# Fitting a minibinder to a Hymenobacter AAA family ATPase

The binder covers a surface of helices and loops on an AAA family ATPase from Hymenobacter, where aromatic and aliphatic side chains lie among charged ones. The binder has 63 residues and meets this surface with two helices and a short tail.

Target sequence, possibly a single domain: MALYVISGGPGAGKTTLLAALRRAGFVGVAEVSRALIQEQVALGSGLVPWLDLGGFAELAQARMVAQYVAASQHAGPVFFDRGLPDLLAYLEVASQPVPASTHAAVAAHPYQSPVFLAPPWPDIYVNDAERWQTFAEAQALYQALRRTYQALGYPVLDLPKASVAERVAFVQTVVGT

Starting binder: QKEELEELFEELYKIKIKIVRIIFRRLEKEYEKNNSKSLKKKVKIAKRILYYLIFIYDFVFPD

The two are predicted to dock like this:
């Protein structure tokens, strides 16, 4: 099995790349948050990030584990829109205790090396004072993700700051080699 | 209706981030004028709150 992570913060083109990889015939596994929010709002459960972030994170972890297990049955490469270590990074930034179950889930569900990170692009941000601060915030998120994956022993490859087609070719070369 | 509710929370979350960023910038400017220990703590807390909100926004409302 070859389960790869593509992660990154805002303004990095991750969603566009994942859509392009799917059009190129690769299996992609979507991030869990938007679907979970829609489901929990429909249920009226209160397990949404603005009411119960910890409960929401538990749901996200469970779904990411289920996605991992299902994808592990696939013979070819699978690209995940975020990985379980992303949860670890987000909880640590929030200064929340990371549950032992989250550490266990990360350890039990290793992804294929390398991890692809989409760095933020200066060209994506509008030139004004408010925008440059948003870029600095995106850079901080990128660095937190990079540190988290590196601390877990993953080599991290930055996606090139280039066209979608060039990024797809980069990924194909890495996973096909 | 579900999509409208999610869009509303996303926009409200963006507004909250903008407000917290203004508070952080104001506290930074006050600390630059007066290097008190109390203001240093407030700046650190405001920055943690800001980055917490930005990271949660990115987790919840991905591109």
């Amino acid at each position: 099995m070859a389960l790869y992570v593509i992660s990154g913060g805002p303004g990095a083109g991750k969603t566009t790349l994942l859509a392009a990889l799917r059009r190129a015939g690769f299996v992609g596994v979507a991030e869990v948050s938007r679907a979970l929010i829609q489901e929990q709002v429909a249920l009226g459960s209160g397990l949404v990030p603005w009411l119960d972030l910890g409960g929401f994170a538990e749901l996200a972890q469970a779904r990411m584990v289920a996605q991992y297990v299902a994808a592990s049955q696939h013979a070819g490469p699978v690209f995940f829109d975020r990985g379980l270590p992303d949860l670890l990074a987000y909880l640590e930034v929030a200064s929340q205790p990371v549950p032992a179950s989250t550490h266990a889930a990360v350890a039990a569900h290793p992804y294929q090396s390398p991890v692809f990170l989409a760095p933020p692009w200066p060209d994506i941000y509008v030139n004004d004072a408010e925008r440059w601060q948003t870029f600095a915030e995106a850079q901080a998120l990128y660095q937190a993700l990079r540190r988290t994956y590196q601390a877990l022993g993953y080599p991290v490859l930055d996606l090139p700051k280039a066209s979608v087609a060039e990024r797809v070719a980069f990924v194909q070369t890495v996973v096909g080699t | 209706q579900k999509e409208e509710l999610e869009e509303l929370f996303e926009e409200l979350y963006k507004i909250k981030i903008k407000i917290v960023r203004i508070i952080f910038r104001r506290l930074e400017k006050e600390y630059e004028k007066n290097n008190s220990k109390s203001l240093k703590k407030k700046v650190k807390i405001a920055k943690r709150i800001l980055y917490y909100l930005i990271f949660i926004y990115d987790f919840v409302f991905p591109d």

All structures and outcomes here are predictions, and no experiment supports these judgments of interface quality. Each variant makes one or two swaps in the template, the best binder so far, and is compared with it.

## The two helices and the tail

What does R25K do at a helix 1 position where arginine has no lasting contact with the target?

The swap is predicted to be tolerated, and the template stays. Lysine finds no steady partner either, so exchanging these positive side chains probably matters little.

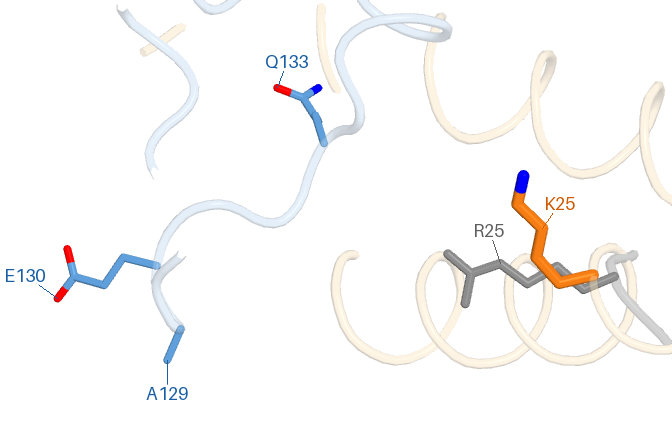
R25K near target A129, E130 and Q133, with the old side chain gray, the new one orange and target residues blue. The close-ups each come from a single predicted structure, whose polar contacts are dashed; some don't hold up in repeat predictions, and the text doesn't count them.

Binder F55, on helix 2, rests against target Y90, V93, L141 and A144. How does F55H fare?

It ranks worse and cannot be placed reliably on the target. Histidine is smaller and more polar than phenylalanine, which likely suits this hydrophobic pocket poorly.

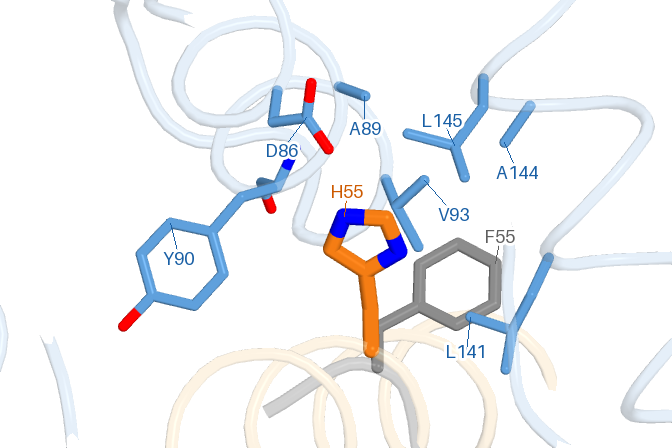
F55H among target Y90, V93, L141 and A144.

Binder D58, on helix 2, touches target G9, P10 and L141, hydrogen-bonds to Y90, and holds R82 through a salt bridge and a backbone hydrogen bond. What happens when D58N is combined with R25Y, which replaces the unengaged arginine?

The variant ranks far better and becomes the template. N58 keeps target P10, L141 and the backbone bond to R82, and gains a hydrogen bond to Q133. Binder Y25 only grazes target T134, while binder P62 picks up target S33 and R82. A neutral amide may be easier to bury than a carboxylate, though neither swap is tested alone.

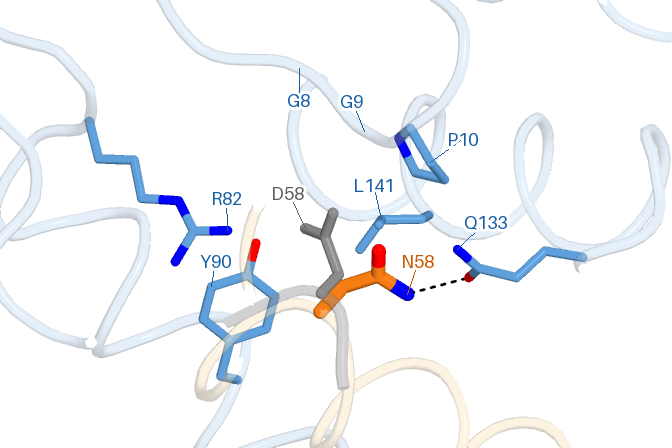
D58N with target P10, R82, Y90, Q133 and L141.

What if N58A removes that amide from beside target Q133, while L50A shortens a helix 2 leucine that brushes target E137?

The predicted effect is strongly negative, with no dependable model of the complex. Losing the amide's hydrogen bond is a plausible cause, but the leucine could also support the binder's fold.

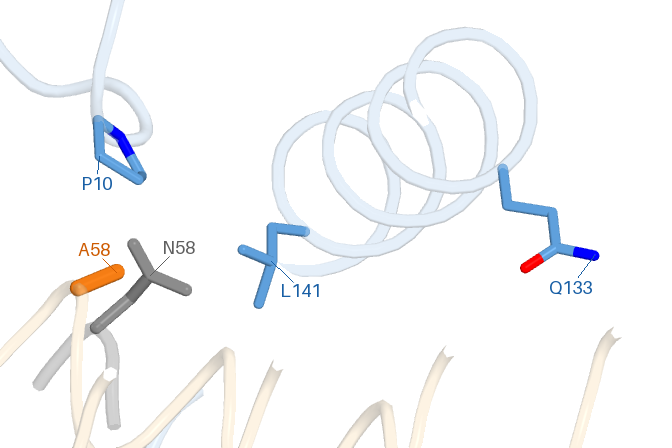
N58A beside target P10, Q133 and L141.

The binder's terminal D63 forms a salt bridge with target R131. How does D63W compare?

It ranks far worse. Tryptophan reaches target P10 and W132 and makes a backbone hydrogen bond to T15, and binder I54 gains target Q133. However, binder F61 loses its packing with target R34 and I37, and binder P62 loses target S33. The bulky ring seems to displace the tail as well as costing the salt bridge.

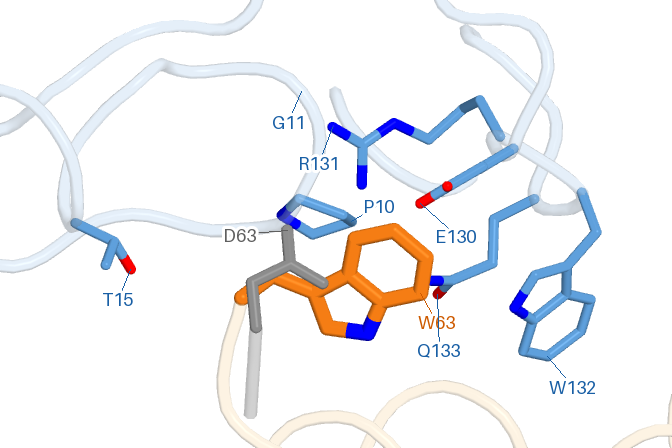
D63W near target P10, T15, R131 and W132.

Binder F55 fills its pocket beside target Y90, and binder V60 meets target P49 at the end of helix 2. What comes of enlarging both with F55W and V60M?

The pair is predicted to be very damaging. W55 adds target A89 and L145 but loses A140, and M60 adds target W50. Binder E6 shifts from target R34 and I37 to Q38, and binder F61 also leaves target I37. The extra bulk may alter how the binder sits.

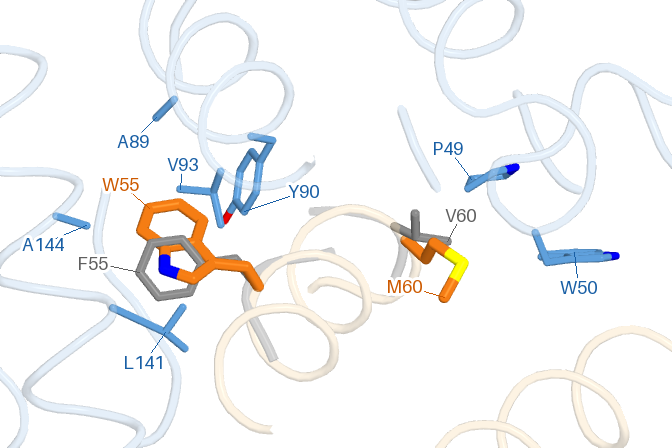
F55W and V60M with target P49, W50, A89, Y90 and L141.

On helix 1, binder E10 forms a salt bridge with target R34, and on helix 2, binder I56 touches target L53 and A94. What do E10Q and I56Q do together?

The variant ranks worse. Q10 hardly reaches target R34, Q56 lies against target L53 and Y90, and the tail loses packing with target R34 and R82. Either the missing charge pair or a polar group in hydrophobic surroundings could be responsible.

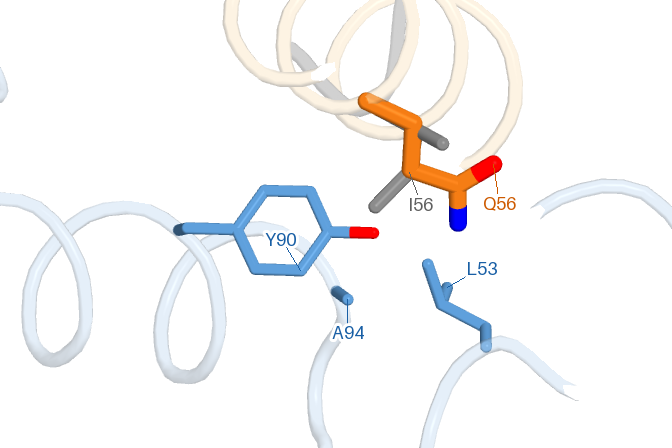
I56Q beside target L53, Y90 and A94.

Also on helix 1, binder E6 pairs with target R34 and touches I37, while binder R21 pairs with target E137 and touches T134. What is the effect of E6Q with R21L?

The predicted effect is sharply negative, and the binder's placement becomes uncertain. Both swaps remove a salt bridge, which may explain the result, but this variant cannot tell which matters.

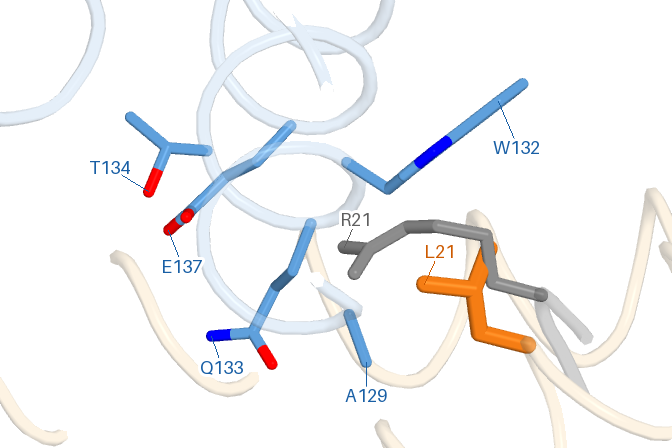
R21L near target W132, T134 and E137.

Binder F9, on helix 1, lies against target W50. In the tail, P62 nestles among target E31, S33, R34 and R82, with a backbone hydrogen bond to R34. How does F9K with P62A rank?

It ranks far worse, yielding no trustworthy bound structure. Alanine lacks proline's rigid ring and may loosen the tail, although the two swaps are not separated here.

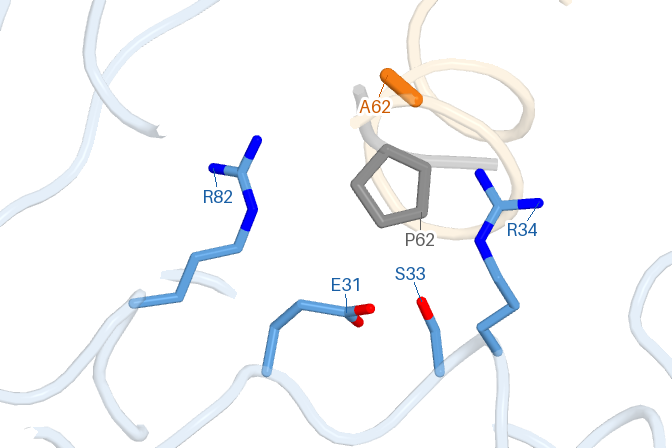
P62A among target E31, S33, R34 and R82.

## The start of helix 1 and the end of helix 2

What happens when E6V alone replaces the glutamate that pairs with target R34 and touches I37?

The swap is predicted to be advantageous and enters the template. Valine gives up the salt bridge and settles against target I37 and V41, an aliphatic patch that apparently prefers a nonpolar neighbor. Since this charge is dispensable, suspicion for the E6Q and R21L result shifts toward R21L.

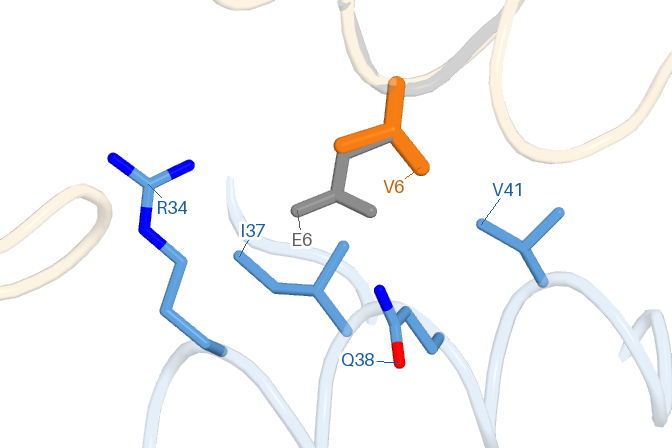
E6V with target R34, I37, Q38 and V41.

Binder F55 contacts target Y90, V93, A140, L141 and A144, and binder P62 still sits by target R34 and R82. What follows from F55H with P62G?

The variant ranks far worse. H55 retains only target V93 and L141, and G62 makes no lasting contact. Despite new contacts for binder Y52 and V60, binder F59 loses target L53 and A57. F55H is already unfavorable alone, and a flexible glycine probably adds to the cost.

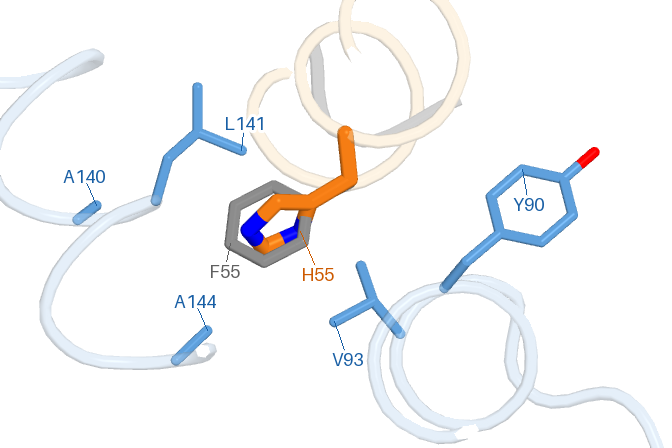
F55H with target Y90, V93, A140, L141 and A144.

On helix 2, binder Y52 touches target A94, while binder N58 contacts target P10, R82, Q133 and L141. What do Y52A and N58S do?

Their predicted effect is negative. A52 still reaches target A94, and S58 keeps the hydrogen bonds to target R82 and Q133 but loses P10 and L141. Binder F59 and F61 also shed contacts. The smaller side chains may leave the interface underfilled.

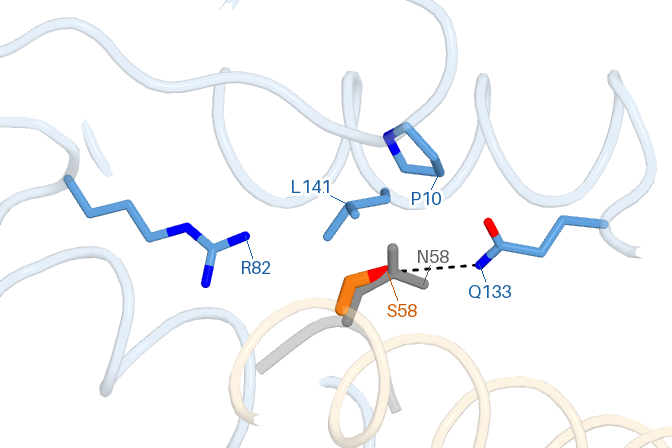
N58S beside target P10, R82, Q133 and L141.

Binder K2, early in helix 1, touches target V41 and A42, and binder F9 touches target W50. How does K2V with F9K fare?

It ranks better, and both swaps are carried forward. V2 keeps both partners and adds target Q38, K9 still lies against target W50, and binder L5 gains target V41, although binder D63 loses target P10. Valine may extend the nonpolar patch while lysine's long chain covers the tryptophan ring, but neither can be credited alone. The result also points toward P62A as the trouble in the earlier F9K pairing.

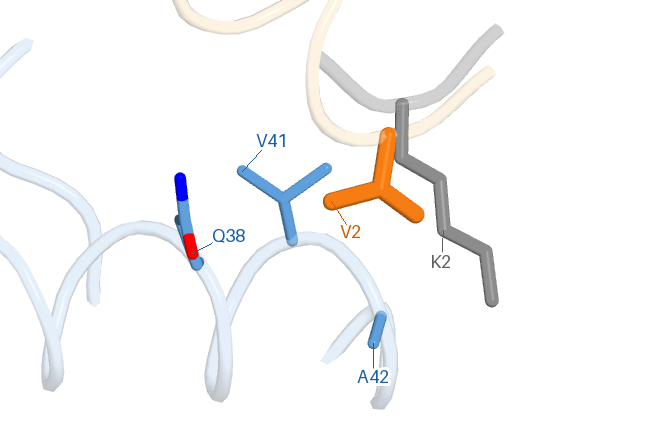
K2V near target Q38, V41 and A42.

Binder V6 now touches target I37, Q38 and V41, and binder Y51, on helix 2, meets target E137 and A140. What is the effect of V6K with Y51F?

The combination is predicted to be highly damaging, and no reliable complex emerges. A charge on the aliphatic patch is a likely cause, though losing tyrosine's hydroxyl may contribute.

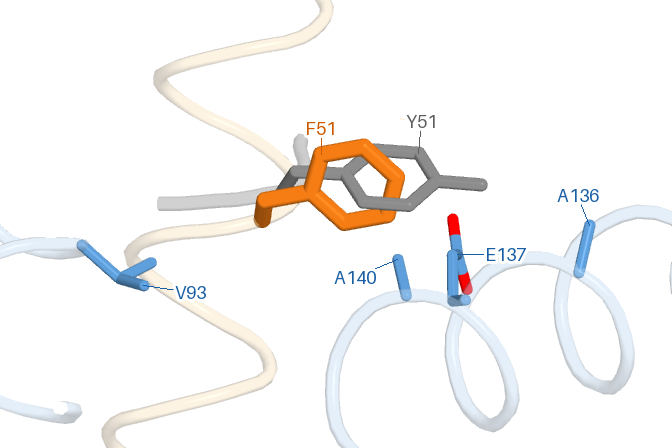
Y51F beside target V93, A136, E137 and A140.

## Around target W132 and W50

Binder K14, on helix 1, lies along target W132, and binder I54, on helix 2, touches target E137 and L141. What happens with K14R and I54R?

The variant ranks far worse and has no convincing bound arrangement. K14R preserves charge, whereas I54R puts a long, charged group beside a target leucine, making it the likelier culprit.

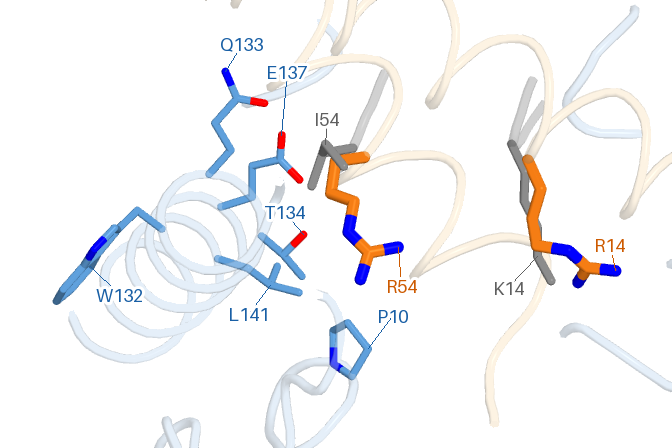
I54R and K14R with target W132, E137 and L141.

What if K14Y replaces that lysine beside target W132, while V60I enlarges the valine touching target I37 and P49?

The predicted effect is strongly negative. Both new residues keep the old partners, but binder K18 loses target W132, and binder F59 loses target A57 and A60. Crowding is possible, though these changes do not readily explain so large a drop.

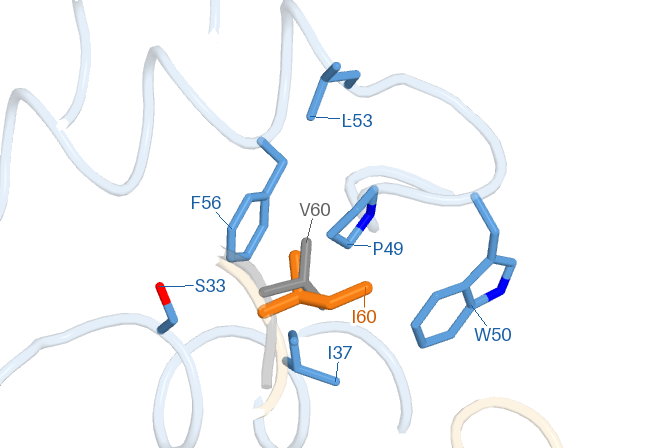
V60I among target I37, P49, W50 and L53.

Binder R21 touches target T134, hydrogen-bonds to the backbone of W132 and forms a salt bridge with E137. How does R21Y rank?

It ranks far worse, leaving the binder's position unresolved. Like the leucine tried earlier, tyrosine cannot pair charges with target E137, which suggests that arginine's charge and hydrogen bonding anchor this edge.

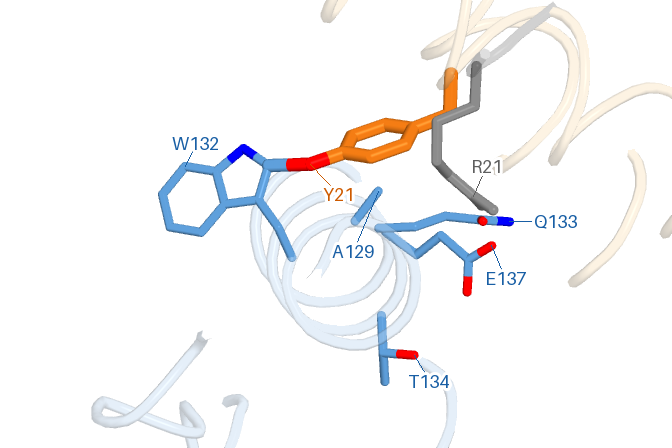
R21Y near target W132, T134 and E137.

Binder Y13, on helix 1, leans on target W50. What does removing its hydroxyl with Y13F do?

The variant ranks about the same, so the template is unchanged. F13 has no steady target contact and binder L5 loses target V41, but binder F61 gains target W50, perhaps compensating.

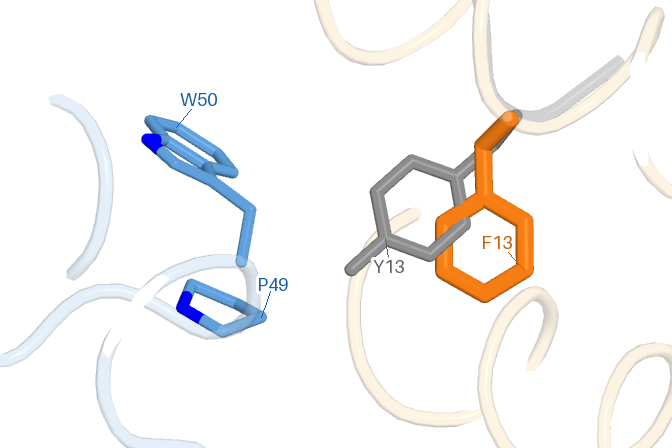
Y13F beside target P49 and W50.

## The whole interface

The best design carries K2V, E6V, F9K, R25Y and D58N. It ranks far better than the start, and its interface is predicted with confidence.

Its sequence: QVEELVELKEELYKIKIKIVRIIFYRLEKEYEKNNSKSLKKKVKIAKRILYYLIFIYNFVFPD

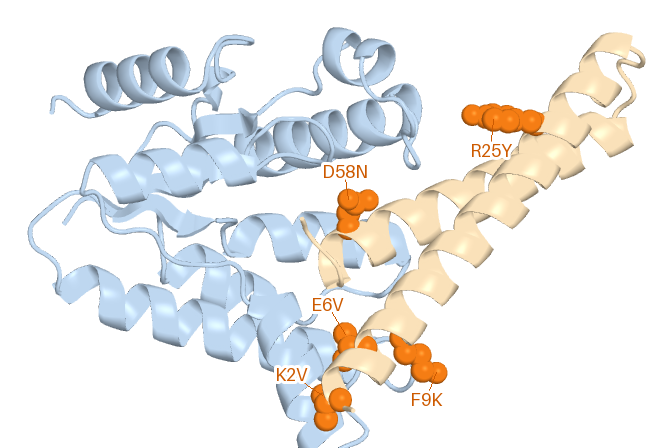
The final complex, with the target pale blue, the binder pale orange and side chains that differ from the start as orange spheres.

The predictions favor a closely fitted hydrophobic center on helix 2. Binder F55 occupies the pocket of target Y90, V93, L141 and A144, and binder F59, never swapped, sits against target L53, F56, L87 and Y90. Beside them, the best designs have asparagine at position 58, offering both packing and hydrogen bonding without charge, and a compact valine at 60.

On helix 1, they favor a small nonpolar residue at position 6, and possibly at 2, facing the patch around target V41. They also favor arginine at 21 opposite target E137, and perhaps glutamate at 10 opposite target R34. Binder positions 9, 13 and 25 appear more permissive. In the tail, the best designs retain proline at 62 and aspartate at 63.

Single swaps argue against histidine at binder position 55, tyrosine at 21 and tryptophan at 63. Paired swaps caution, less specifically, against positive charge at 6 or 54, a polar residue at 56, smaller residues at 58 or 62, and extra bulk at 55 or 60. In these models, a larger side chain can gain neighbors while the interface as a whole ranks worse.